Antibody Fv design against a Chloroflexota sigma-70 family RNA polymerase sigma factor

The target is a sigma-70 family RNA polymerase sigma factor from Chloroflexota, possibly a single domain of it: MLESIETKIRSEAEFLRQLKNQDEQAWSILTTEYGTKIYNYLRHRLPSPQDIEDVLSETLLAAVRSIPTFDGNVTLTTFLFSLANRKIADFWRRQQTTSELPETLMDASLSSDSMEFQEILQKLRPNHLQVLLMRYHVGLGVDEIAKVLGVSYKSTESLLSRARLELRKALDNARVRDV

The starting Fv, with heavy (H:) and light (L:) chains each numbered sequentially, is: VH: QVQLVQSGAEVKKPGSSVKVSCKASGGDFRSLIISWVRQAPGQGLEWMGWIIRFLHYINYAQKFQGRVIITADESSNTAYMELNSLKSEDTAVYYCAKHLNENFLSWPAFGTLEIDIWGQGTMVTVSS VL: DIVLTQTPLSLPVSLGDQASISCRSSQSSLQNNGKSYLHWYLQKPGQSPKLLIYKVSNRASGVPDRFSGSGSGTDFTLKISRVEAEDLGVYFCSQISLYPITTFGAGTKLELK

Computed backbone of the complex, before any changes:
């Protein structure tokens, strides 16, 4: 078999049509491949594995309900991550009390020689981490990120520039501690 | 699948500089992490530094700090390593090498960044 | 900095022998996530190095099952159950620390007696 499921999907419009027709293979691709991308996005935005699973389930359920009427004026990825962001916002709105930080936010002495990049990402400002994930993990263009965030193209470019700068500084700080 | 093709062999005089190129093809170049590794004749592998292209972030091995310059050109999908003030001890094969990262998040676990693709190597000979 | 010490530096064998190569790290290879990230490369004569084993025990694509890796913490082993002529060359262990300082062992030359 030289072709993958990805190579059989010629256009997003064809994939969307298959989803609307309740094609089992198309929905399997959405829940496995897109679900994995959403999961990894969520794990940097939510405090526990259970919260990640709950919000992922809510996002996928919202997709099942919304795709029949989705008009395709944005990409499917942009649409799904808009849903995910709304479910993240719903989660934090439901948090009435201050939650304790996850134990994965460790003191600096534990990470001086072997700090993982994941821990560095957790130290970034949330909006900087969000935009970096959307650009470089999800693979959205600047115009798509702007639509998801509801801001201008220029504001999105400025945010990405600041986010990249913060990440570079965080990498440099961790490297200095290794010496 | 990414392939790395390096510039040809060079003969240099002591005190001069060399700039080796490494052209990537067959992948998403923007997310590539490229290391430079050298091997003197009959010796082991020595890491020189790396570049994370989309961040414009460069890190050098302490031994080479001040003598090596690693750069990249996005328009040509090419990385460069320049070694200055060459000495006879710099005679070696110089490799560019791609670290495995399938997406932004996978290379964040630095220990998972094994080198999966090596260039063919560039012999640099420093002799009078 | 991490030092990787390989033993032996030279390993003469007959074809069909079992071979064992040790790599000892000066610092634990365990990351904060509890995983060990030690890799093995094979460099055949006149060739670039190639990935053989990654993350201690996982064989790279196309690597025969006669190759196995094991170990944890600071001590790691590469084993070849039956040495074939195509296995001759230099074996390097490698470890990457955070903020990728890549360290290589000095190498073990697998050669015929």
């Amino acid at each position: 078999m030289l072709e993958s499921i990805e190579t059989k999907i010629r256009s997003e419009a064809e994939f969307l049509r298959q989803l609307k027709n309740q094609d089992e293979q198309a929905w399997s691709i959405l829940t496995t491949e897109y679900g994995t991308k959403i999961y990894n996005y969520l794990r940097h935005r939510l405090p526990s594995p259970q919260d990640i699973e709950d919000v992922l389930s809510e996002t996928l359920l919202a997709a099942v309900r919304s795709i029949p009427t989705f008009d395709g004026n944005v990409t499917l990825t942009t649409f799904l991550f808009s849903l995910a962001n709304r479910k993240i916002a719903d989660f934090w709105r439901r948090q009435q009390t201050t939650s304790e930080l996850p134990e994965t936010l460790m003191d600096a002495s534990l990470s001086s020689d072997s700090m993982e990049f994941q821990e560095i990402l957790q130290k970034l400002r949330p909006n900087h981490l969000q935009v970096l994930l959307m650009r470089y993990h999800v693979g959205l263009g600047v115009d798509e990120i702007a639509k998801v965030l509801g801001v201008s193209y220029k504001s999105t470019e400025s945010l990405l520039s600041r986010a990249r700068l913060e990440l570079r500084k965080a990498l440099d700080n961790a490297r200095v501690r290794d010496v | 699948q990414v392939q790395l093709v390096q510039s040809g062999a060079e003969v240099k005089k002591p005190g001069s500089s060399v700039k080796v190129s490494c052209k990537a093809s067959g992948g998403d170049f923007r997310s590539l992490i490229i290391s430079w590794v050298r091997q003197a004749p009959g010796q082991g592998l020595e890491w020189m530094g790396w570049i994370i292209r989309f961040l414009h972030y460069i890190n050098y091995a302490q031994k080479f700090q001040g003598r090596v310059i690693i750069t990249a050109d996005e328009s040509s999908n090419t990385a460069y390593m320049e070694l200055n003030s060459l000495k006879s001890e710099d005679t070696a094969v110089y490799y560019c090498a791609k670290h495995l990262n399938e997406n932004f998040l996978s290379w964040p676990a630095f220990g998972t960044l094994e080198i999966d693709i090596w260039g063919q190597g560039t012999m640099v000979t420093v002799s009078s | 900095d991490i030092v990787l010490t390989q033993t032996p530096l030279s390993l003469p064998v007959s074809l069909g022998d079992q071979a064992s190569i040790s790599c000892r790290s000066s610092q634990s290879s365990l990351q904060n996530n509890g995983k060990s990230y030690l890799h093995w490369y094979l460099q055949k004569p006149g060739q670039s190095p190639k990935l053989l084993i990654y993350k201690v025990s996982n064989r790279a694509s196309g690597v025969p099952d006669r190759f196995s890796g094991s170990g944890s913490g600071t001590d790691f082993t590469l084993k070849i159950s039956r040495v074939e002529a195509e296995d001759l060359g230099v074996y390097f262990c490698s470890q990457i620390s955070l903020y990728p300082i890549t360290t290589f062992g000095a190498g073990t030359k697998l050669e015929l007696k």

All structures and binding outcomes described here are computed predictions, and none comes from an assay.

In the first design, H:R30Q/L:Y99D leaves the binder about as sticky toward the target as the starting Fv, according to the prediction. In CDR-H1, glutamine removes a positive charge near the target's R135 and rests against Y136. In CDR-L3, aspartate forms a salt bridge with R175 but gives up the tyrosine's packing against I120, L171, A174 and R175, and the binder settles differently. Better electrostatics may offset lost packing, and the starting Fv remains the current lead.

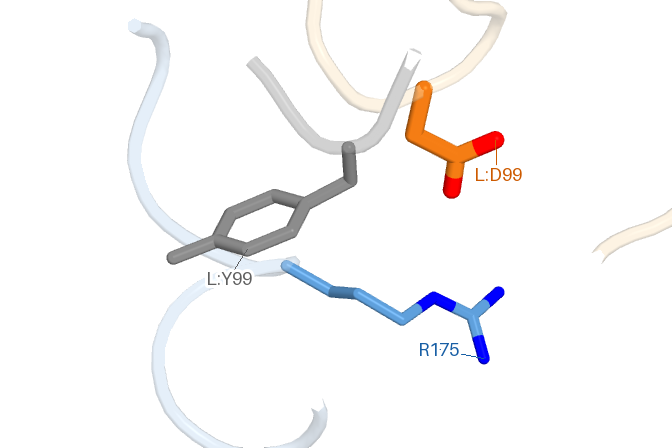
L:Y99D beside the target's R175, with the earlier binder overlaid on the new pose, the old side chain gray, the new one orange and target residues blue. The close-ups each come from a single predicted structure, whose polar contacts are dashed; the text goes by what most predictions agree on, which may be fewer bonds.

Once H:P108F is made, the predicted interaction is undermined. The CDR-H3 proline only grazes the target's F117, and the variant cannot be placed reliably. Proline restricts the backbone, so it may matter more for loop shape than for direct contact.

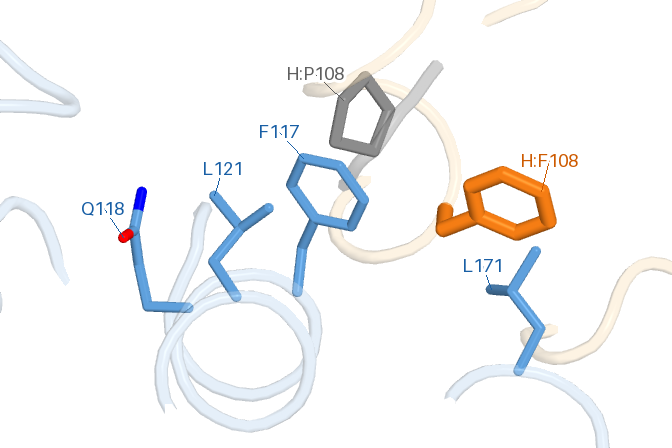
H:P108F with the target's F117, Q118, L121 and L171.

The computed binding outcome for H:L55E, relative to the current lead, is a loss. This CDR-H2 leucine lies against the target's R164 and L167, and its backbone hydrogen-bonds to R168. Glutamate might seem suited to the arginines, yet it yields no dependable binding mode. The site probably favors nonpolar contact with L167 and the aliphatic part of R164.

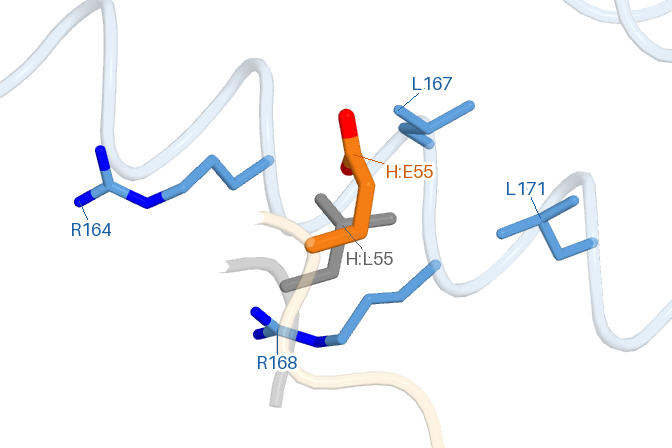
H:L55E overlaid on the earlier pose, with the target's R164, L167, R168 and L171.

When H:Y57I is applied, contact with the target is expected to weaken. The tyrosine, also in CDR-H2, covers the target's L171 and D172 and hydrogen-bonds to D172. Isoleucine offers neither ring nor hydroxyl, which may explain why its placement is uncertain.

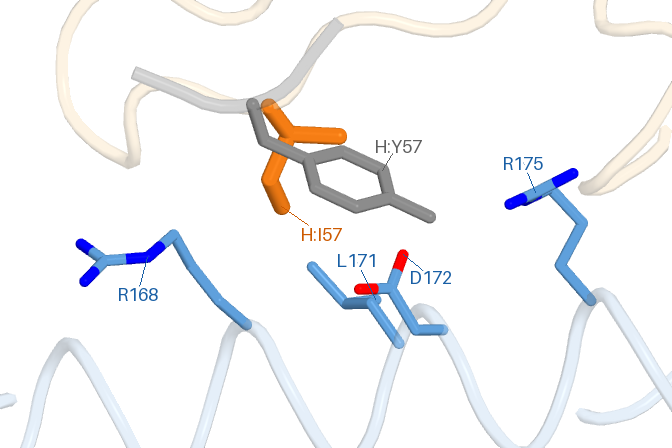
H:Y57I overlaid on the earlier pose, with the target's R168, L171, D172 and R175.

The pair L:Q31N/L:Y99S makes the binder no more or less sticky in the model. The shorter asparagine in CDR-L1 loses the glutamine's contact with the target's E116, and serine trades the tyrosine's broad packing for a marginal touch on D178. The binder repositions, and L:L98 also leaves E116. Since these losses cost so little, the original light-chain contacts appear negotiable. The current lead is unchanged.

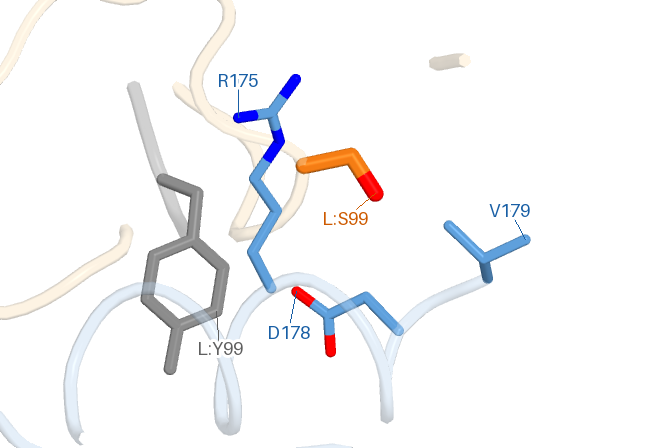
L:Y99S with the target's R175, D178 and V179, the earlier binder overlaid on the new pose.

With L:L98H in place, the modelled interaction is strengthened. The CDR-L3 leucine lies against the target's M115 and E116, whereas histidine just reaches D178. Elsewhere, H:F110 meets I120 as L:Y99 leaves it, L:N32 hydrogen-bonds to E116, and L:N33 to the backbone of S112. The benefit plausibly comes from this rearrangement more than from the histidine's own contact. This design becomes the current lead.

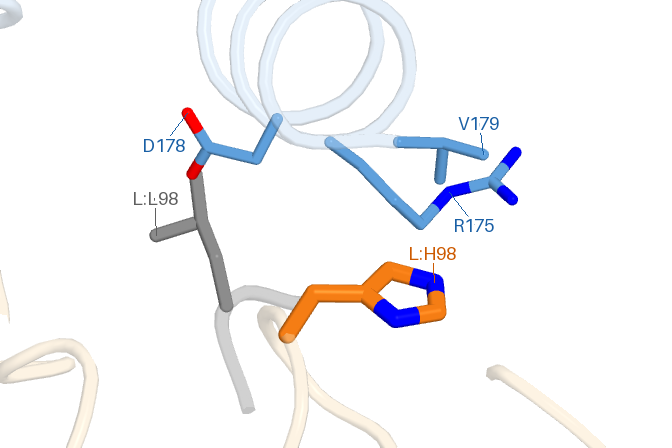
L:L98H with the target's R175, D178 and V179, the earlier binder overlaid on the new pose.

For H:Y57F, the predicted outcome against the new lead is a large loss. The tyrosine here sits against the target's R168, L171 and D172, still hydrogen-bonded to D172, and the phenylalanine variant has no well-defined placement. Because only the hydroxyl is removed, that hydrogen bond is the likely requirement, consistent with the isoleucine result.

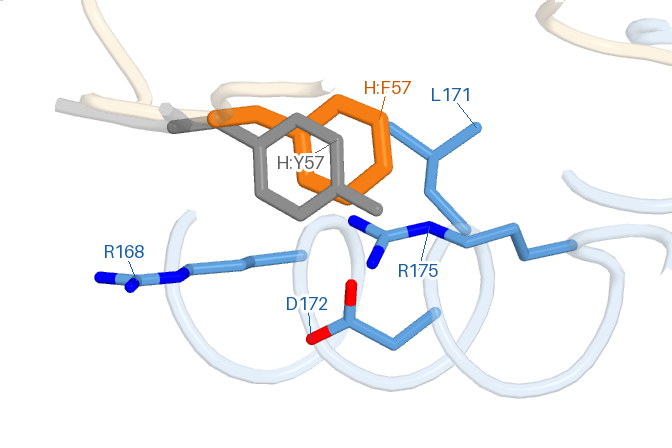
H:Y57F with the target's R168, L171, D172 and R175.

On applying H:F54W/H:L55W, contact with the target should weaken sharply. In the current lead, the CDR-H2 phenylalanine meets the target's Y136 and R164, and the leucine meets R164, L167 and R168. Adjacent tryptophans give no credible arrangement, perhaps because they crowd this surface, though neither can be blamed individually.

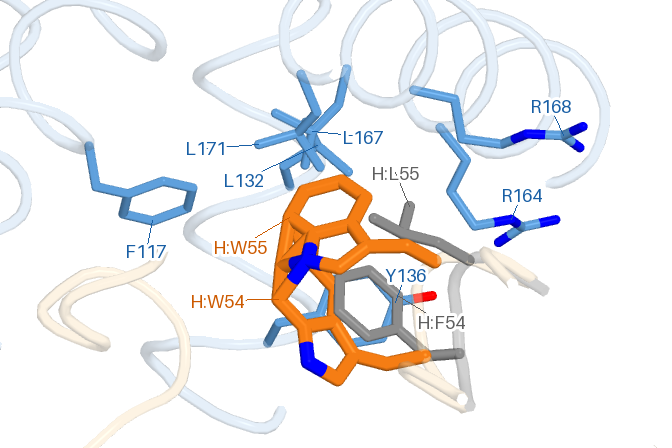
H:F54W/H:L55W overlaid on the earlier pose, with target residues including Y136, R164, L167 and R168.

The combination H:I58T/H:W107L is predicted to render the binder stickier. In CDR-H2, threonine brushes the target's R175, where isoleucine has no lasting contact. In CDR-H3, leucine retains the tryptophan's contact with F117, so a large ring seems unnecessary there. L:N32 loses its hydrogen bond to E116. The contacts do not readily explain the gain or show which change produces it, and both pass into the current lead.

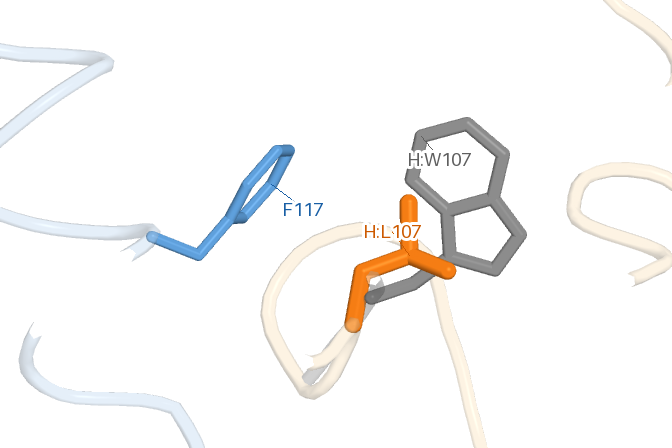
H:W107L with the target's F117.

Once H:A109N is introduced, the computed interaction is preserved at about the level of the current lead. The CDR-H3 alanine fits against the target's E116, while asparagine only skims E116 and F117, and L:P100 loses contact with R175. The added amide brings no evident benefit, and alanine stays.

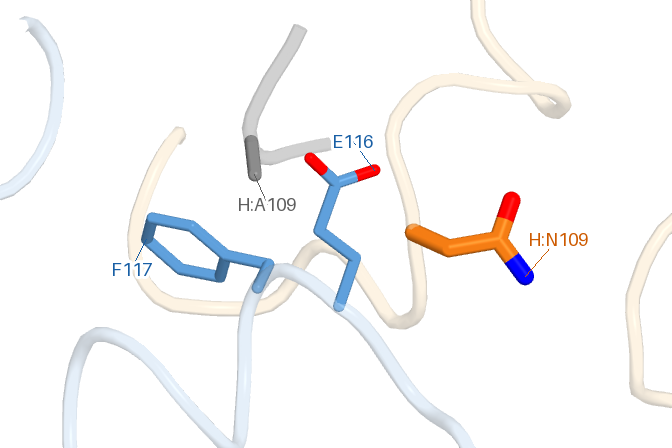
H:A109N with the target's E116 and F117, the earlier binder overlaid on the new pose.

The modelled binding outcome for L:Y99M is a loss. By this stage the tyrosine only brushes the target's R175 and V176, and methionine lies more fully against R175 and D178. H:F104 also gains L132, but the backbone hydrogen bond from H:L105 to Q118 disappears, as does the contact of L:P100 with R175. Better local packing may thus come at the expense of the wider interface.

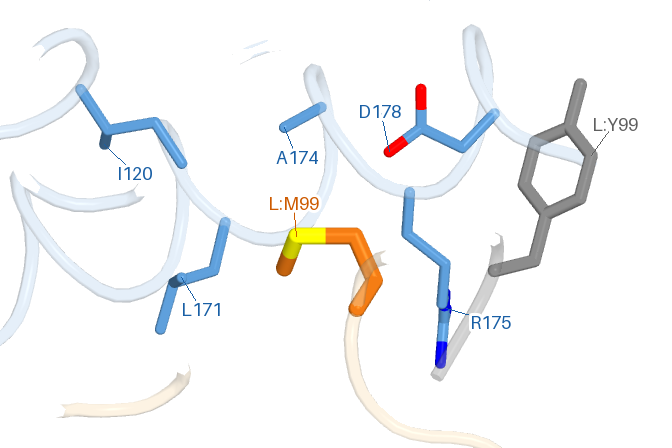
L:Y99M with the target's I120, L171, A174, R175 and D178, the earlier binder overlaid on the new pose.

When H:Y57R/H:L105G is applied, predicted contact weakens greatly. The tyrosine in the current lead hydrogen-bonds to both the side chain and backbone of the target's D172, while the CDR-H3 leucine lies against H44, L133 and H137 and bonds to Q118 through its backbone. The variant finds no reliable position. Arginine could in principle pair with D172 but may lack the tyrosine's geometry, and glycine removes packing and loosens the loop. Either change could be responsible.

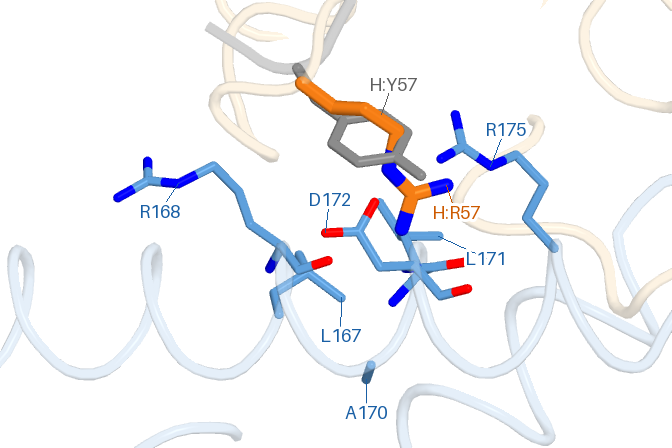
H:Y57R overlaid on the earlier pose, with target residues including R168, L171, D172 and R175.

In the model, H:R30V/H:F54L renders the binder less sticky. Neither arginine nor valine at H:30 keeps a consistent target contact. Leucine at H:54 retains the target's Y136 but loses the phenylalanine's reach to L167, and H:L55 parts from R168. The contacts point toward H:54, although the two changes are not separated.

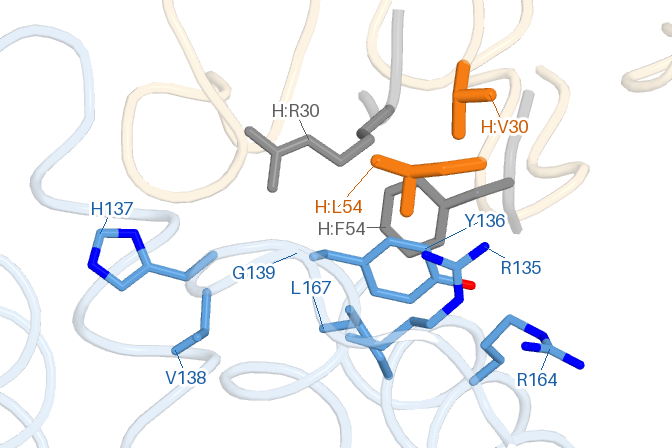
H:R30V/H:F54L with target residues including R135, Y136, R164 and L167.

With H:F54P alone, the predicted interaction is undermined. Proline likewise keeps the target's Y136 and misses L167. H:L105 gains L132, H:F110 gains F117 and L:N33 gains packing on S112, but H:F104 loses L121, L133 and H137. Phenylalanine at H:54 may therefore help seat CDR-H3 in its largely hydrophobic site.

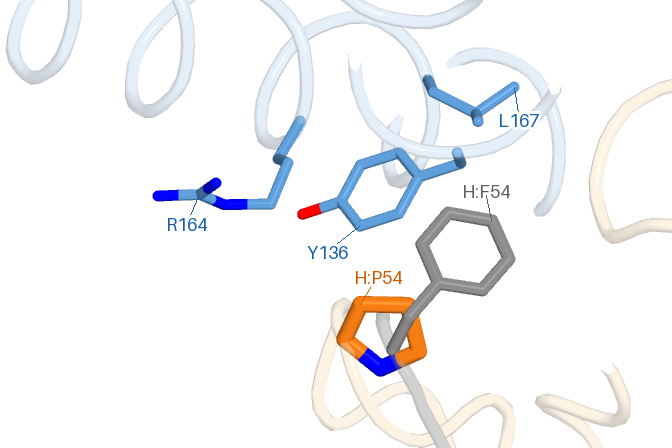
H:F54P with the target's Y136, R164 and L167.

Compared with the current lead, the computed outcome for H:L32Q is a gain. Neither side chain at this CDR-H1 position holds a contact with the target, but nearby H:F29 now rests against the target's Y136. The effect appears indirect, perhaps through a change in loop conformation. This design becomes the current lead.

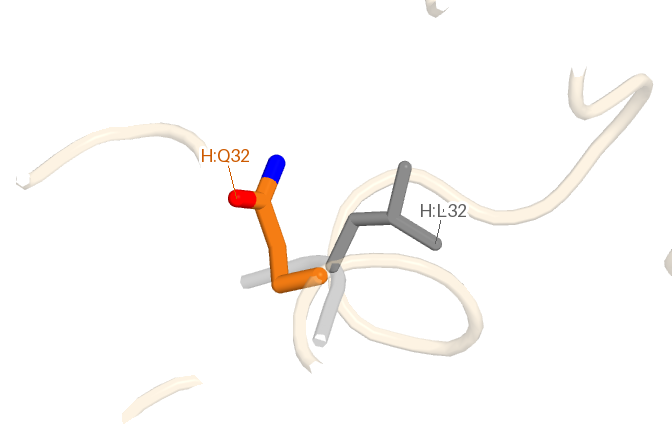
H:L32Q, with no target residue close enough to be drawn.

After L:K35S, contact with the target is expected to weaken. The CDR-L1 lysine hydrogen-bonds to the target's S112 and forms a salt bridge with D113. Serine, short and uncharged, scarcely reaches either, and H:F29 also loses Y136. This acidic loop of the target seems to favor a long, positive side chain.

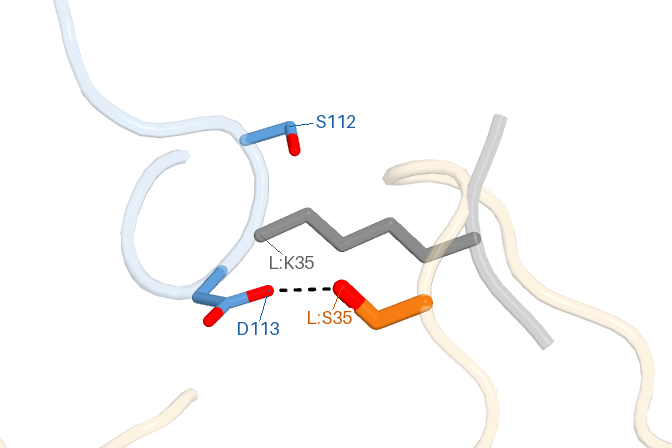
L:K35S with the target's S112 and D113.

Made again on the current lead, H:A109N renders the binder less sticky in the prediction. Alanine now fits against both E116 and F117 of the target, whereas asparagine only grazes S114 and E116. H:F54 gains R164 and H:F104 gains L167, but H:F29 loses Y136 and H:F110 loses A174 and R175. A change tolerated earlier may become costly once the surrounding fit is closer.

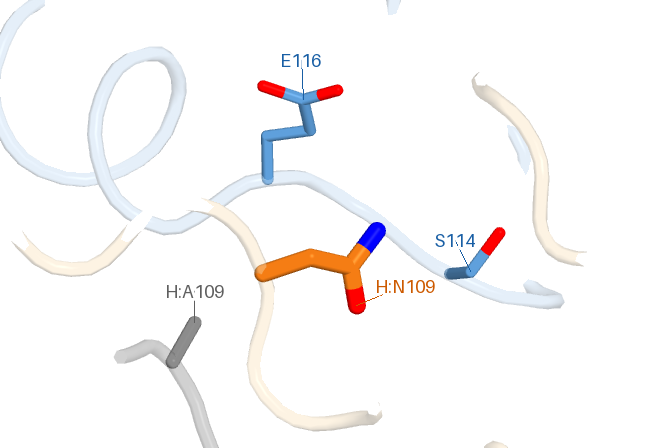
H:A109N with the target's S114 and E116, the earlier binder overlaid on the new pose.

The best design overall carries H:L32Q/H:I58T/H:W107L/L:L98H. It is predicted to bind far better than the starting Fv, with moderate confidence in the modelled interface. Its sequence is: VH: QVQLVQSGAEVKKPGSSVKVSCKASGGDFRSQIISWVRQAPGQGLEWMGWIIRFLHYTNYAQKFQGRVIITADESSNTAYMELNSLKSEDTAVYYCAKHLNENFLSLPAFGTLEIDIWGQGTMVTVSS VL: DIVLTQTPLSLPVSLGDQASISCRSSQSSLQNNGKSYLHWYLQKPGQSPKLLIYKVSNRASGVPDRFSGSGSGTDFTLKISRVEAEDLGVYFCSQISHYPITTFGAGTKLELK

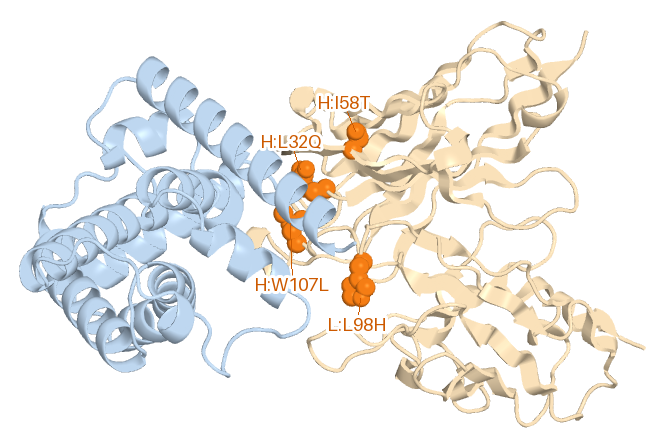
The whole final complex, with the target pale blue, the binder pale orange and side chains that differ from the start as orange spheres.

The predictions favor a binder that covers the target's hydrophobic helical surface and secures it with well-placed polar bonds. In CDR-H2, they favor tyrosine at H:57, with its hydroxyl on D172, leucine at H:55 against R164, L167 and R168, and phenylalanine at H:54 against Y136, which H:F29 also contacts. In CDR-H3, H:F104 lies among F117, L121, L133, Y136 and H137, H:L105 meets H44 and H137 and bonds to Q118, and H:F110 covers L171, A174 and R175, although none of these three is changed on its own. Leucine suffices at H:107, with proline preferred at H:108 and alanine at H:109.

On the light chain, the predictions favor lysine at L:35, which joins L:Y37 and L:K55 around the target's D113, and histidine at L:98 near D178. Glutamine is preferred to leucine at H:32, away from the target. They disfavor removing the H:57 hydroxyl, placing an acid at H:55, shrinking H:54, enlarging H:54 and H:55 together, and adding local packing, as with L:Y99M, when established contacts elsewhere are lost.